Designing a minibinder against bacterial pyridoxamine 5'-phosphate oxidase

Target sequence: MLIESMTRQASLDLLKRARVARLGYIHDGQPYIVPMLLAYNVDYLYSISTEGQKIDAMRANPRVCVEVDDLVTTQQWETVVVLGQYEDLPHTEEHEASRAHAHALLQGSRPMWWEPGYVKTIVDGKERPLEVLYFRIHIDQISGRRGLPG

Starting binder sequence: MKRIDFTDEEQSQLVEAIEKGARKIRRFEENGVDVDGLKEKAKKAAKEHLEKNPDDLPEFVESLKTSDDPEVVAYLVAFGRFLLARLLRQRSR

Predicted structure:
Amino acid sequence: MLIESMTRQASLDLLKRARVARLGYIHDGQPYIVPMLLAYNVDYLYSISTEGQKIDAMRANPRVCVEVDDLVTTQQWETVVVLGQYEDLPHTEEHEASRAHAHALLQGSRPMWWEPGYVKTIVDGKERPLEVLYFRIHIDQISGRRGLPG
Amino acid sequence: MKRIDFTDEEQSQLVEAIEKGARKIRRFEENGVDVDGLKEKAKKAAKEHLEKNPDDLPEFVESLKTSDDPEVVAYLVAFGRFLLARLLRQRSR
């Protein structure tokens, strides 16, 4: 097996075909890693979430990392790490275009195991719709590694 | 209508230009400009223009970056939003 660094273009190609990523963020000095839906376009990774601790944490400290991979076999795989900055796409007129863009990009990248923010929650014994928000991550740095058979 | 071919870069720049224009409109409103009437007038004019001139994109993006005239900015934001909606409908197939 040969292990090598990926070119920038090969790394971006993995981002473009990836559907799920791992998002790393800091909350009160503690690193967390959670799954996220991913849609790559140009300088940004777009995603959808509900309100919660990770969003609060990323609003307080926007420095994040994102990992994607394509693990075909133990001897054939690709992995990419992105370092970047979290940006809200709130429900304002200013961000209407970016939210519409994010929504369109994410519709084609939803994996079966990761429900977008349309999942209902149970509050006081009753179902309620989840309120969703869009966000994006500006790509500051990208690096990729791959394993090739023999 | 003609199918609009945008690269990912061009589409991204359109989104950024619309956001910049929207920020300018918010600043106009904060400075006392009555933007509601401008927005409605702009939407009507932009829809008609886009139907006639779908290929004016490079000059549109530069104009939105450089203009500070409230009527012009409102027009360009409306034009960009109609164009973006059309592009996103084309991609949803």
């Amino acid at each position: 097996m040969l292990i090598e660094s990926m070119t920038r273009q090969a790394s971006l190609d993995l981002l473009k075909r990836a559907r799920v990523a791992r998002l790393g963020y800091i909350h009160d000095g503690q690193p967390y890693i959670v799954p996220m839906l991913l849609a790559y376009n140009v300088d940004y990774l777009y995603s959808i979430s509900t309100e919660g601790q990770k969003i609060d944490a990323m609003r307080a400290n926007p420095r994040v990392c994102v990992e994607v991979d394509d693990l075909v076999t133990t001897q054939q795989w690709e992995t990419v790490v992105v370092l970047g900055q979290y940006e809200d796409l709130p429900h304002t007129e200013e961000h209407e275009a970016s939210r519409a863009h994010a929504h369109a990009l994410l519709q084609g990248s939803r994996p079966m195991w990761w429900e977008p923010g349309y999942v209902k929650t149970i509050v006081d014994g009753k179902e309620r719709p989840l309120e969703v928000l869009y966000f994006r991550i500006h790509i500051d740095q990208i690096s990729g590694r791959r394993g090739l058979p023999g | 209508m003609k199918r609009i071919d945008f690269t990912d870069e061009e589409q991204s720049q359109l989104v950024e230009a619309i956001e910049k224009g929207a920020r300018k409109i918010r600043r106009f409103e904060e400075n006392g400009v009555d933007v509601d009437g401008l927005k409605e007038k702009a939407k009507k004019a932009a829809k008609e223009h886009l139907e006639k001139n779908p290929d004016d994109l490079p000059e549109f993006v530069e104009s939105l970056k450089t203009s500070d005239d409230p009527e012009v900015v409102a027009y360009l934001v409306a034009f960009g939003r109609f164009l973006l909606a059309r592009l996103l409908r084309q991609r949803s197939r």

Every structure and every effect on binding described here comes from computation, not from experiment.

Problem: The starting design is the first baseline. What does D8Y+S12F in the binder's first helix do?

Solution: The pair is predicted to weaken binding and is dropped. Phe12 keeps serine's contact with target Val42 and adds Tyr44, while Tyr8 only grazes target Asn41. Binder Glu16 replaces Glu19 as the salt-bridge partner of target Arg136. These contacts offer no clear explanation.

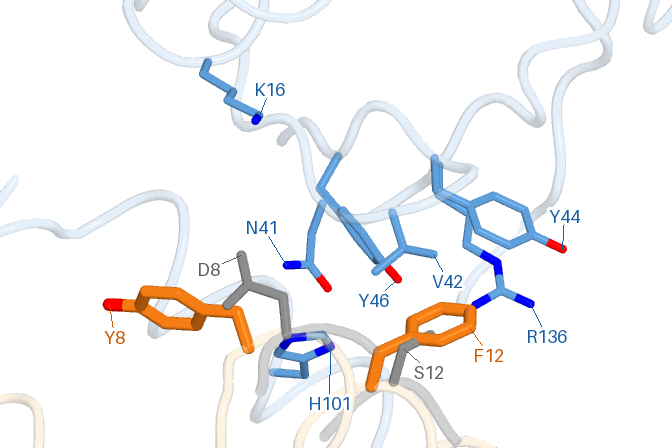
D8Y+S12F near target Asn41, Val42 and Tyr44, with old side chains gray, new ones orange and target residues blue. Here and below, any dashes link polar atoms that lie close in one sampled model; a bond that most other predictions lack is treated as absent in the text.

Problem: How does E16G+R23Y+L88K compare with the baseline?

Solution: It is predicted to bind far worse, with no reliable pose, and is discarded. Binder Arg23 had a salt bridge to target Glu94, and Leu88 lay against target Ala100, His101 and Ala104. Glu16 had no steady partner, but glycine can destabilize a helix. Any of these mutations could be responsible.

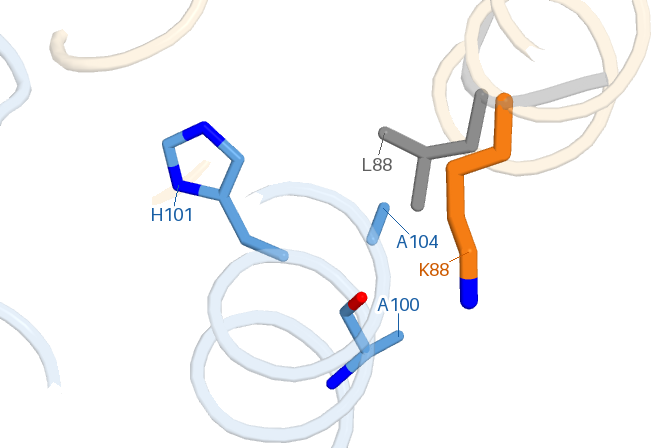
L88K overlaid on the baseline pose, beside target Ala100, His101 and Ala104.

Problem: What follows from Q13E+L88E?

Solution: The predicted effect is negative, so the baseline stays. Binder position 13 has no steady contact either way. Glu88 still meets target Ala100 and Ala104 but loses His101, and a charge probably suits this largely nonpolar patch poorly. Binder Glu16 also ends up near the like-charged target Asp43.

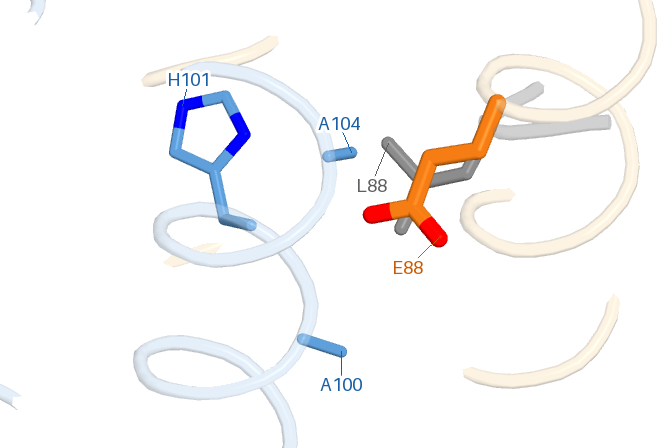
L88E beside target Ala100, His101 and Ala104.

Problem: Does N31R, in the binder's first helix, matter?

Solution: Predicted binding is essentially unchanged, and the mutation is not kept. Neither side chain makes steady contact with the target, so the added charge apparently finds no partner.

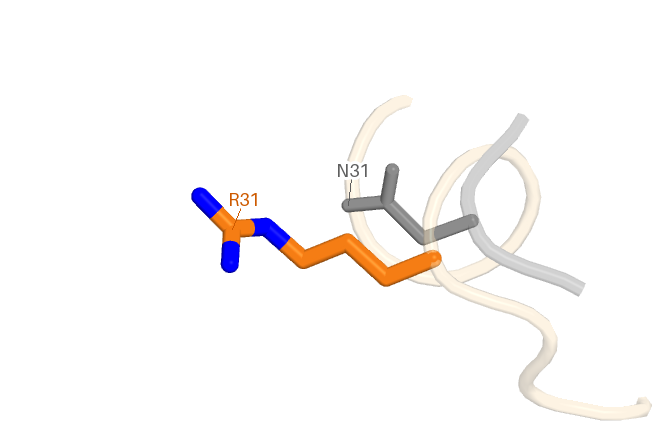
N31R, with no target residue close enough to draw.

Problem: What happens with R81Y in the binder's fourth helix?

Solution: It is predicted to weaken binding, and arginine stays. Tyr81 preserves the hydrogen bond to the backbone of target Glu93 and rests against Glu96 and Ala97, but the salt bridge with Glu96 disappears. Packing seems a poor substitute for positive charge on this acidic stretch.

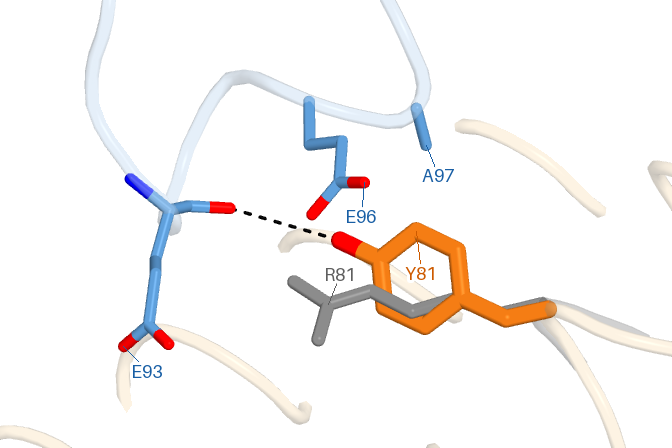
R81Y with target Glu93, Glu96 and Ala97.

Problem: What does removing a charge with E9Q do?

Solution: The predicted effect is neutral, leaving the baseline in place. Both side chains merely brush target Val42, so neutralizing this first-helix position seems to offer little.

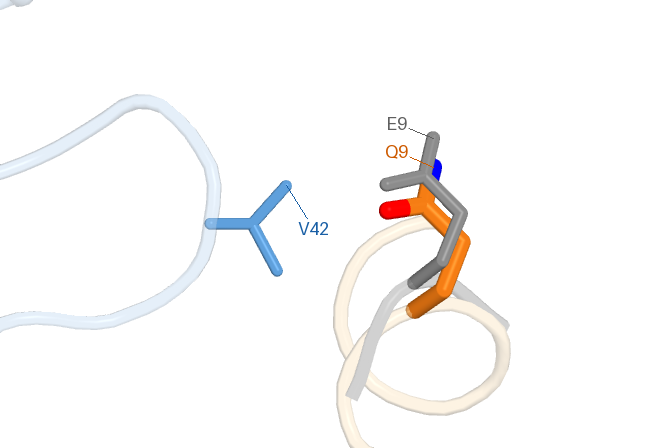
E9Q beside target Val42.

Problem: How does V15F, in the middle of the first helix, fare?

Solution: It is predicted to bind far worse and is rejected. Binder Val15 nestles against target Ala97, Ser98 and His101, whereas the phenylalanine variant has no dependable pose. The ring is probably too large for the space between the two helices.

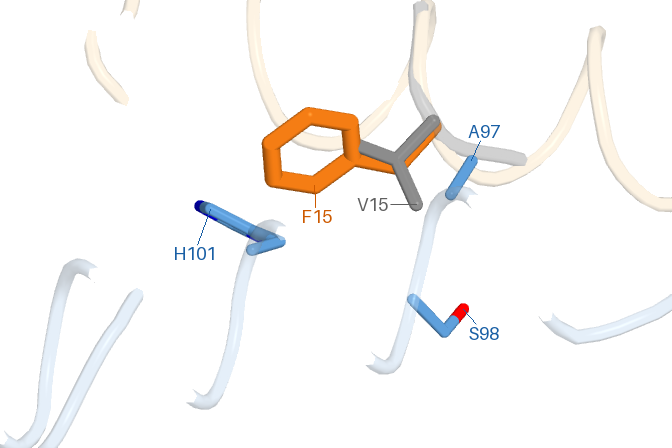
V15F overlaid on the baseline pose, against target Ala97, Ser98 and His101.

Problem: What is the effect of E9R+A22V?

Solution: The pair is predicted to strengthen binding and becomes the baseline. Arg9 packs against target Val42 and forms a salt bridge with Asp43, which neither glutamate nor glutamine did. Val22 extends alanine's contact with target Glu94 to Glu93, and binder Arg81 gains a salt bridge to Glu93. Charge pairing and fuller packing may both help, though this round cannot separate them.

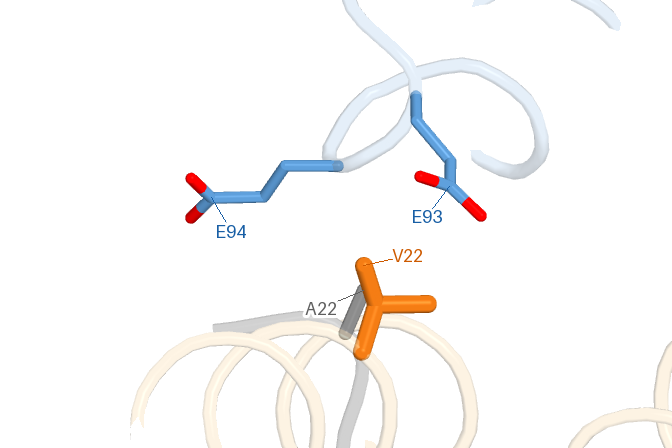
A22V beside target Glu93 and Glu94.

Problem: What does D8S+V22H do to this baseline?

Solution: The variant is predicted to bind worse and is set aside. Ser8 gives up aspartate's salt bridge with target Lys16. His22 touches the same target glutamates as valine, but binder Arg81 loses its hydrogen bond to the Glu93 backbone. The bulkier ring may shift the helix, although either mutation could be at fault.

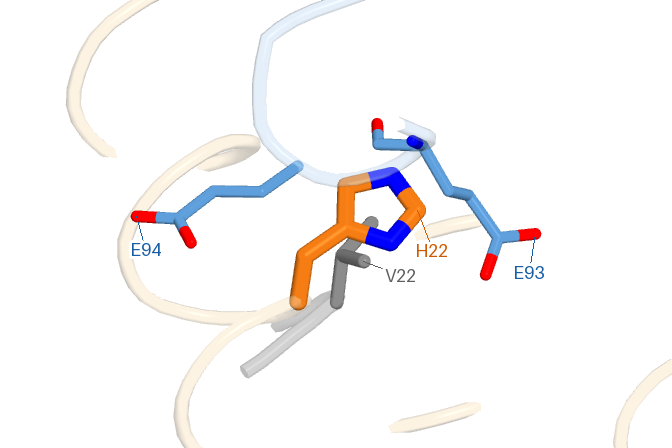
V22H beside target Glu93 and Glu94.

Problem: What comes of R23A+R81Y?

Solution: The predicted effect is negative, and both arginines remain. Ala23 no longer reaches target Glu94. Tyr81 lies against target Glu96 and Ala97, without arginine's salt bridges to Glu93 and Glu96 or its backbone hydrogen bond. Lost charge pairing is the likely cause, but the share due to R23A is unknown.

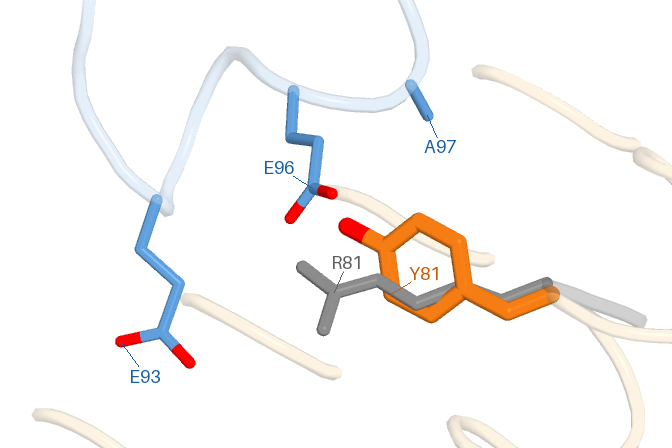
R81Y near target Glu93, Glu96 and Ala97.

Problem: How does E19Q in the first helix compare?

Solution: It is predicted to bind about equally well and is not adopted. Gln19 retains the contact with target Glu94 and the hydrogen bond to the Ser98 side chain, while losing His95 and the bond to the Ser98 backbone. A negative charge here appears dispensable.

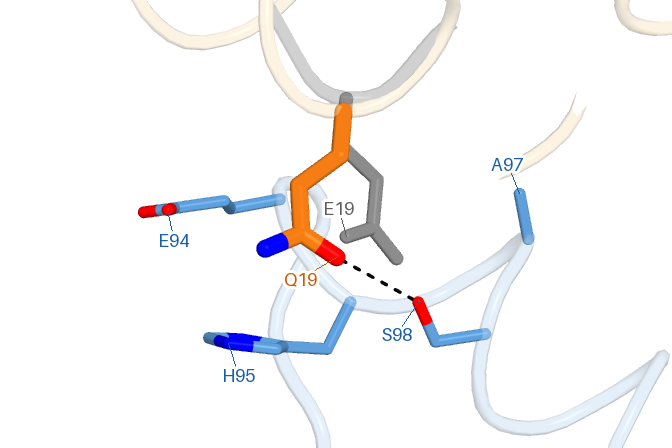
E19Q among target Glu94, His95, Ala97 and Ser98.

Problem: What does V22Q+R26N change?

Solution: Predicted binding hardly moves, so the baseline holds. Gln22 keeps valine's packing and adds a hydrogen bond to target Glu93, while Asn26 forfeits arginine's salt bridge with target Glu94. Gain and loss may cancel, or both may be minor.

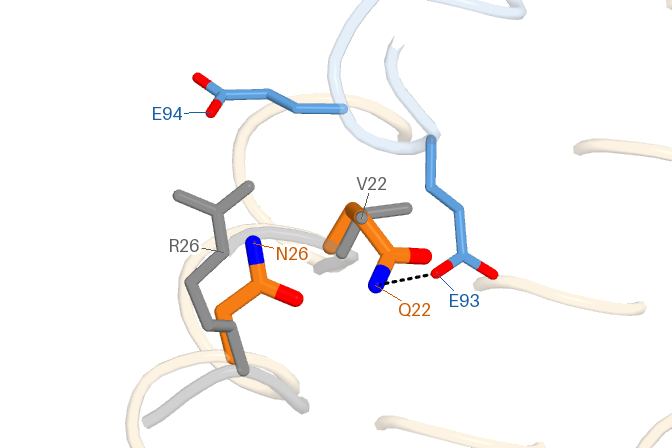
V22Q+R26N beside target Glu93 and Glu94.

Problem: What happens with S12Q?

Solution: This mutation is predicted to strengthen binding and joins the baseline. Ser12 only skimmed target Asn41 and Val42. Gln12 packs against target Val42, Asp43 and Tyr44 and hydrogen bonds to both the backbone and side chain of Asp43. Its longer reach and amide tip seem to suit this loop, outweighing the loss of binder Asp8's salt bridge with target Lys16.

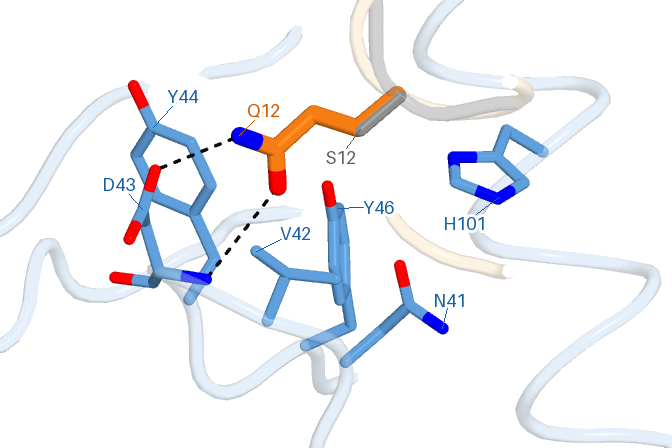
S12Q beside target Val42, Asp43 and Tyr44.

Problem: How does Q12M+R26S+R81L fare?

Solution: It is predicted to bind worse and is dropped. Met12 still touches target Val42 and Tyr44 but makes no hydrogen bonds to Asp43. Leu81 trades arginine's polar links to target Glu93 and Glu96 for packing on Glu96 and Ala97. Binder position 26 has no steady contact before or after, so the other two mutations are likelier causes.

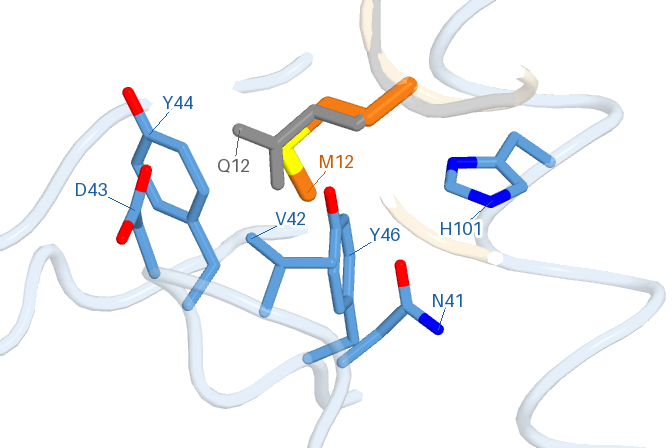
Q12M beside target Val42, Asp43 and Tyr44.

Problem: What is the effect of Q11L+K52E+D56S?

Solution: The predicted effect is positive, and all three mutations enter the baseline. Leu11 just grazes target His101, as glutamine did, and binder loop positions 52 and 56 stay clear of the target. Binder Glu19 gains contact with target Ala97, while Gln12 loses its bond to the Asp43 backbone. The contacts do not explain the gain.

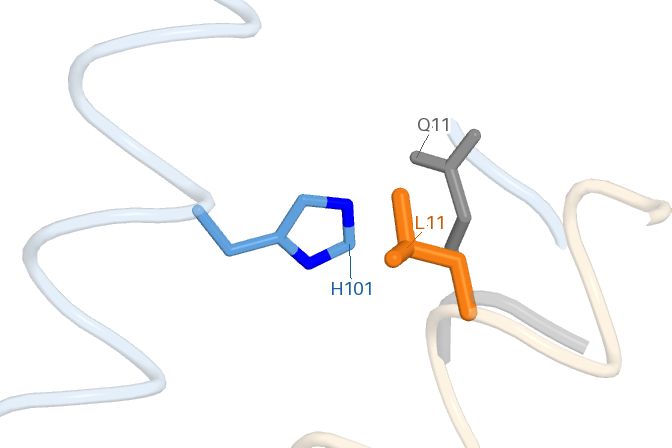
Q11L near target His101.

Problem: What does D8Y+R23G do?

Solution: The pair is predicted to bind far worse and is discarded. The binder adopts a different pose, with Tyr8 against target Val20, Arg22 and Pro35, where Asp8 had brushed Asn41 and Val42. Gly23 loses the salt bridge with target Glu94 and may loosen the helix. The tyrosine did not reach that patch in the first round, so it probably does not explain the move alone.

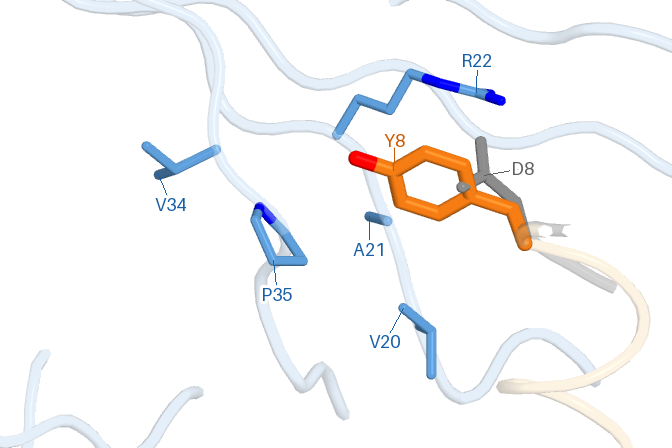
D8Y near target Val20, Arg22 and Pro35, with the old binder overlaid on the new pose.

Problem: What follows from E19A+L84F+L88A?

Solution: The combination is predicted to weaken binding and is not kept. Ala19 loses the hydrogen bonds to target Ser98, and Ala88 loses contact with the target altogether. Phe84 leaves target Ala97 for Ala100 and His101, covering part of Leu88's former patch. That apparently fails to compensate, though no single mutation can be blamed.

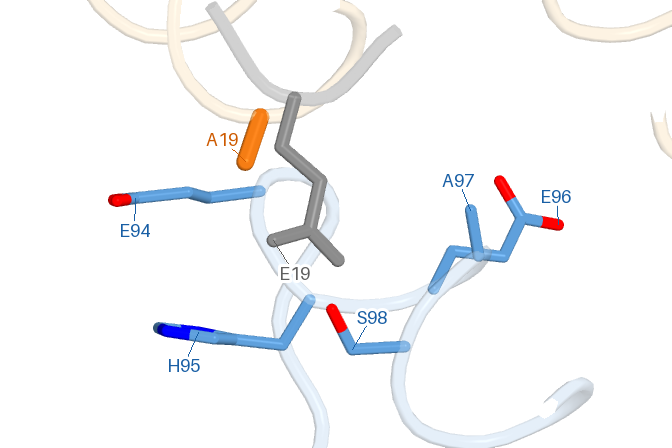
E19A near target Glu94, Ala97 and Ser98.

The best design carries E9R+Q11L+S12Q+A22V+K52E+D56S. It has a confidently modelled interface and is predicted to bind far better than the start.

Final binder sequence: MKRIDFTDRELQQLVEAIEKGVRKIRRFEENGVDVDGLKEKAKKAAKEHLEENPDSLPEFVESLKTSDDPEVVAYLVAFGRFLLARLLRQRSR

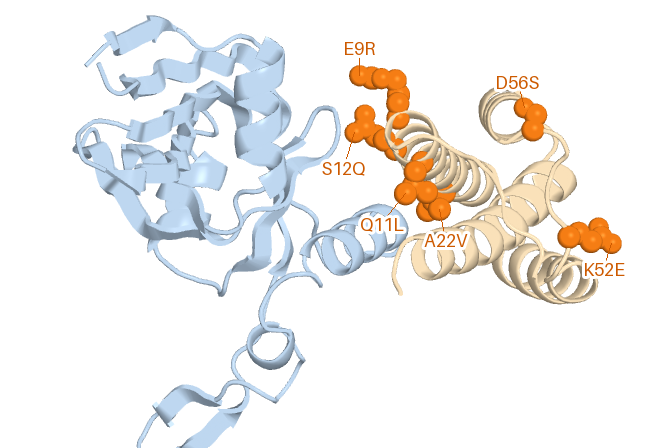
The final complex, with the target pale blue, the binder pale orange and side chains that differ from the start as orange spheres.

Against this target, the predictions favor a nonpolar center bordered by polar and positive side chains. Binder Val15, Ile18, Leu84 and Leu88 cover the target helix at Ala97, Ser98, Ala100, His101 and Ala104. Position 15 appears to need a compact side chain, and leucine at 88 featured in every improvement.

The target's acidic run of Glu93, Glu94 and Glu96 is met by binder Arg23, Arg26, Lys39 and Arg81, with the clearest evidence for Arg81. Valine fits alongside at binder position 22, and either glutamate or glutamine at 19 can hydrogen bond to target Ser98. At the target's Val42 and Asp43 loop, the predictions favor binder Gln12 and, less certainly, Arg9.

They argue against an aromatic ring at binder position 15 and against losing the charge at 81. On the evidence of combined mutations only, they also discourage replacing Arg23, putting a charged or tiny residue at 88, or using a purely hydrophobic one at 12.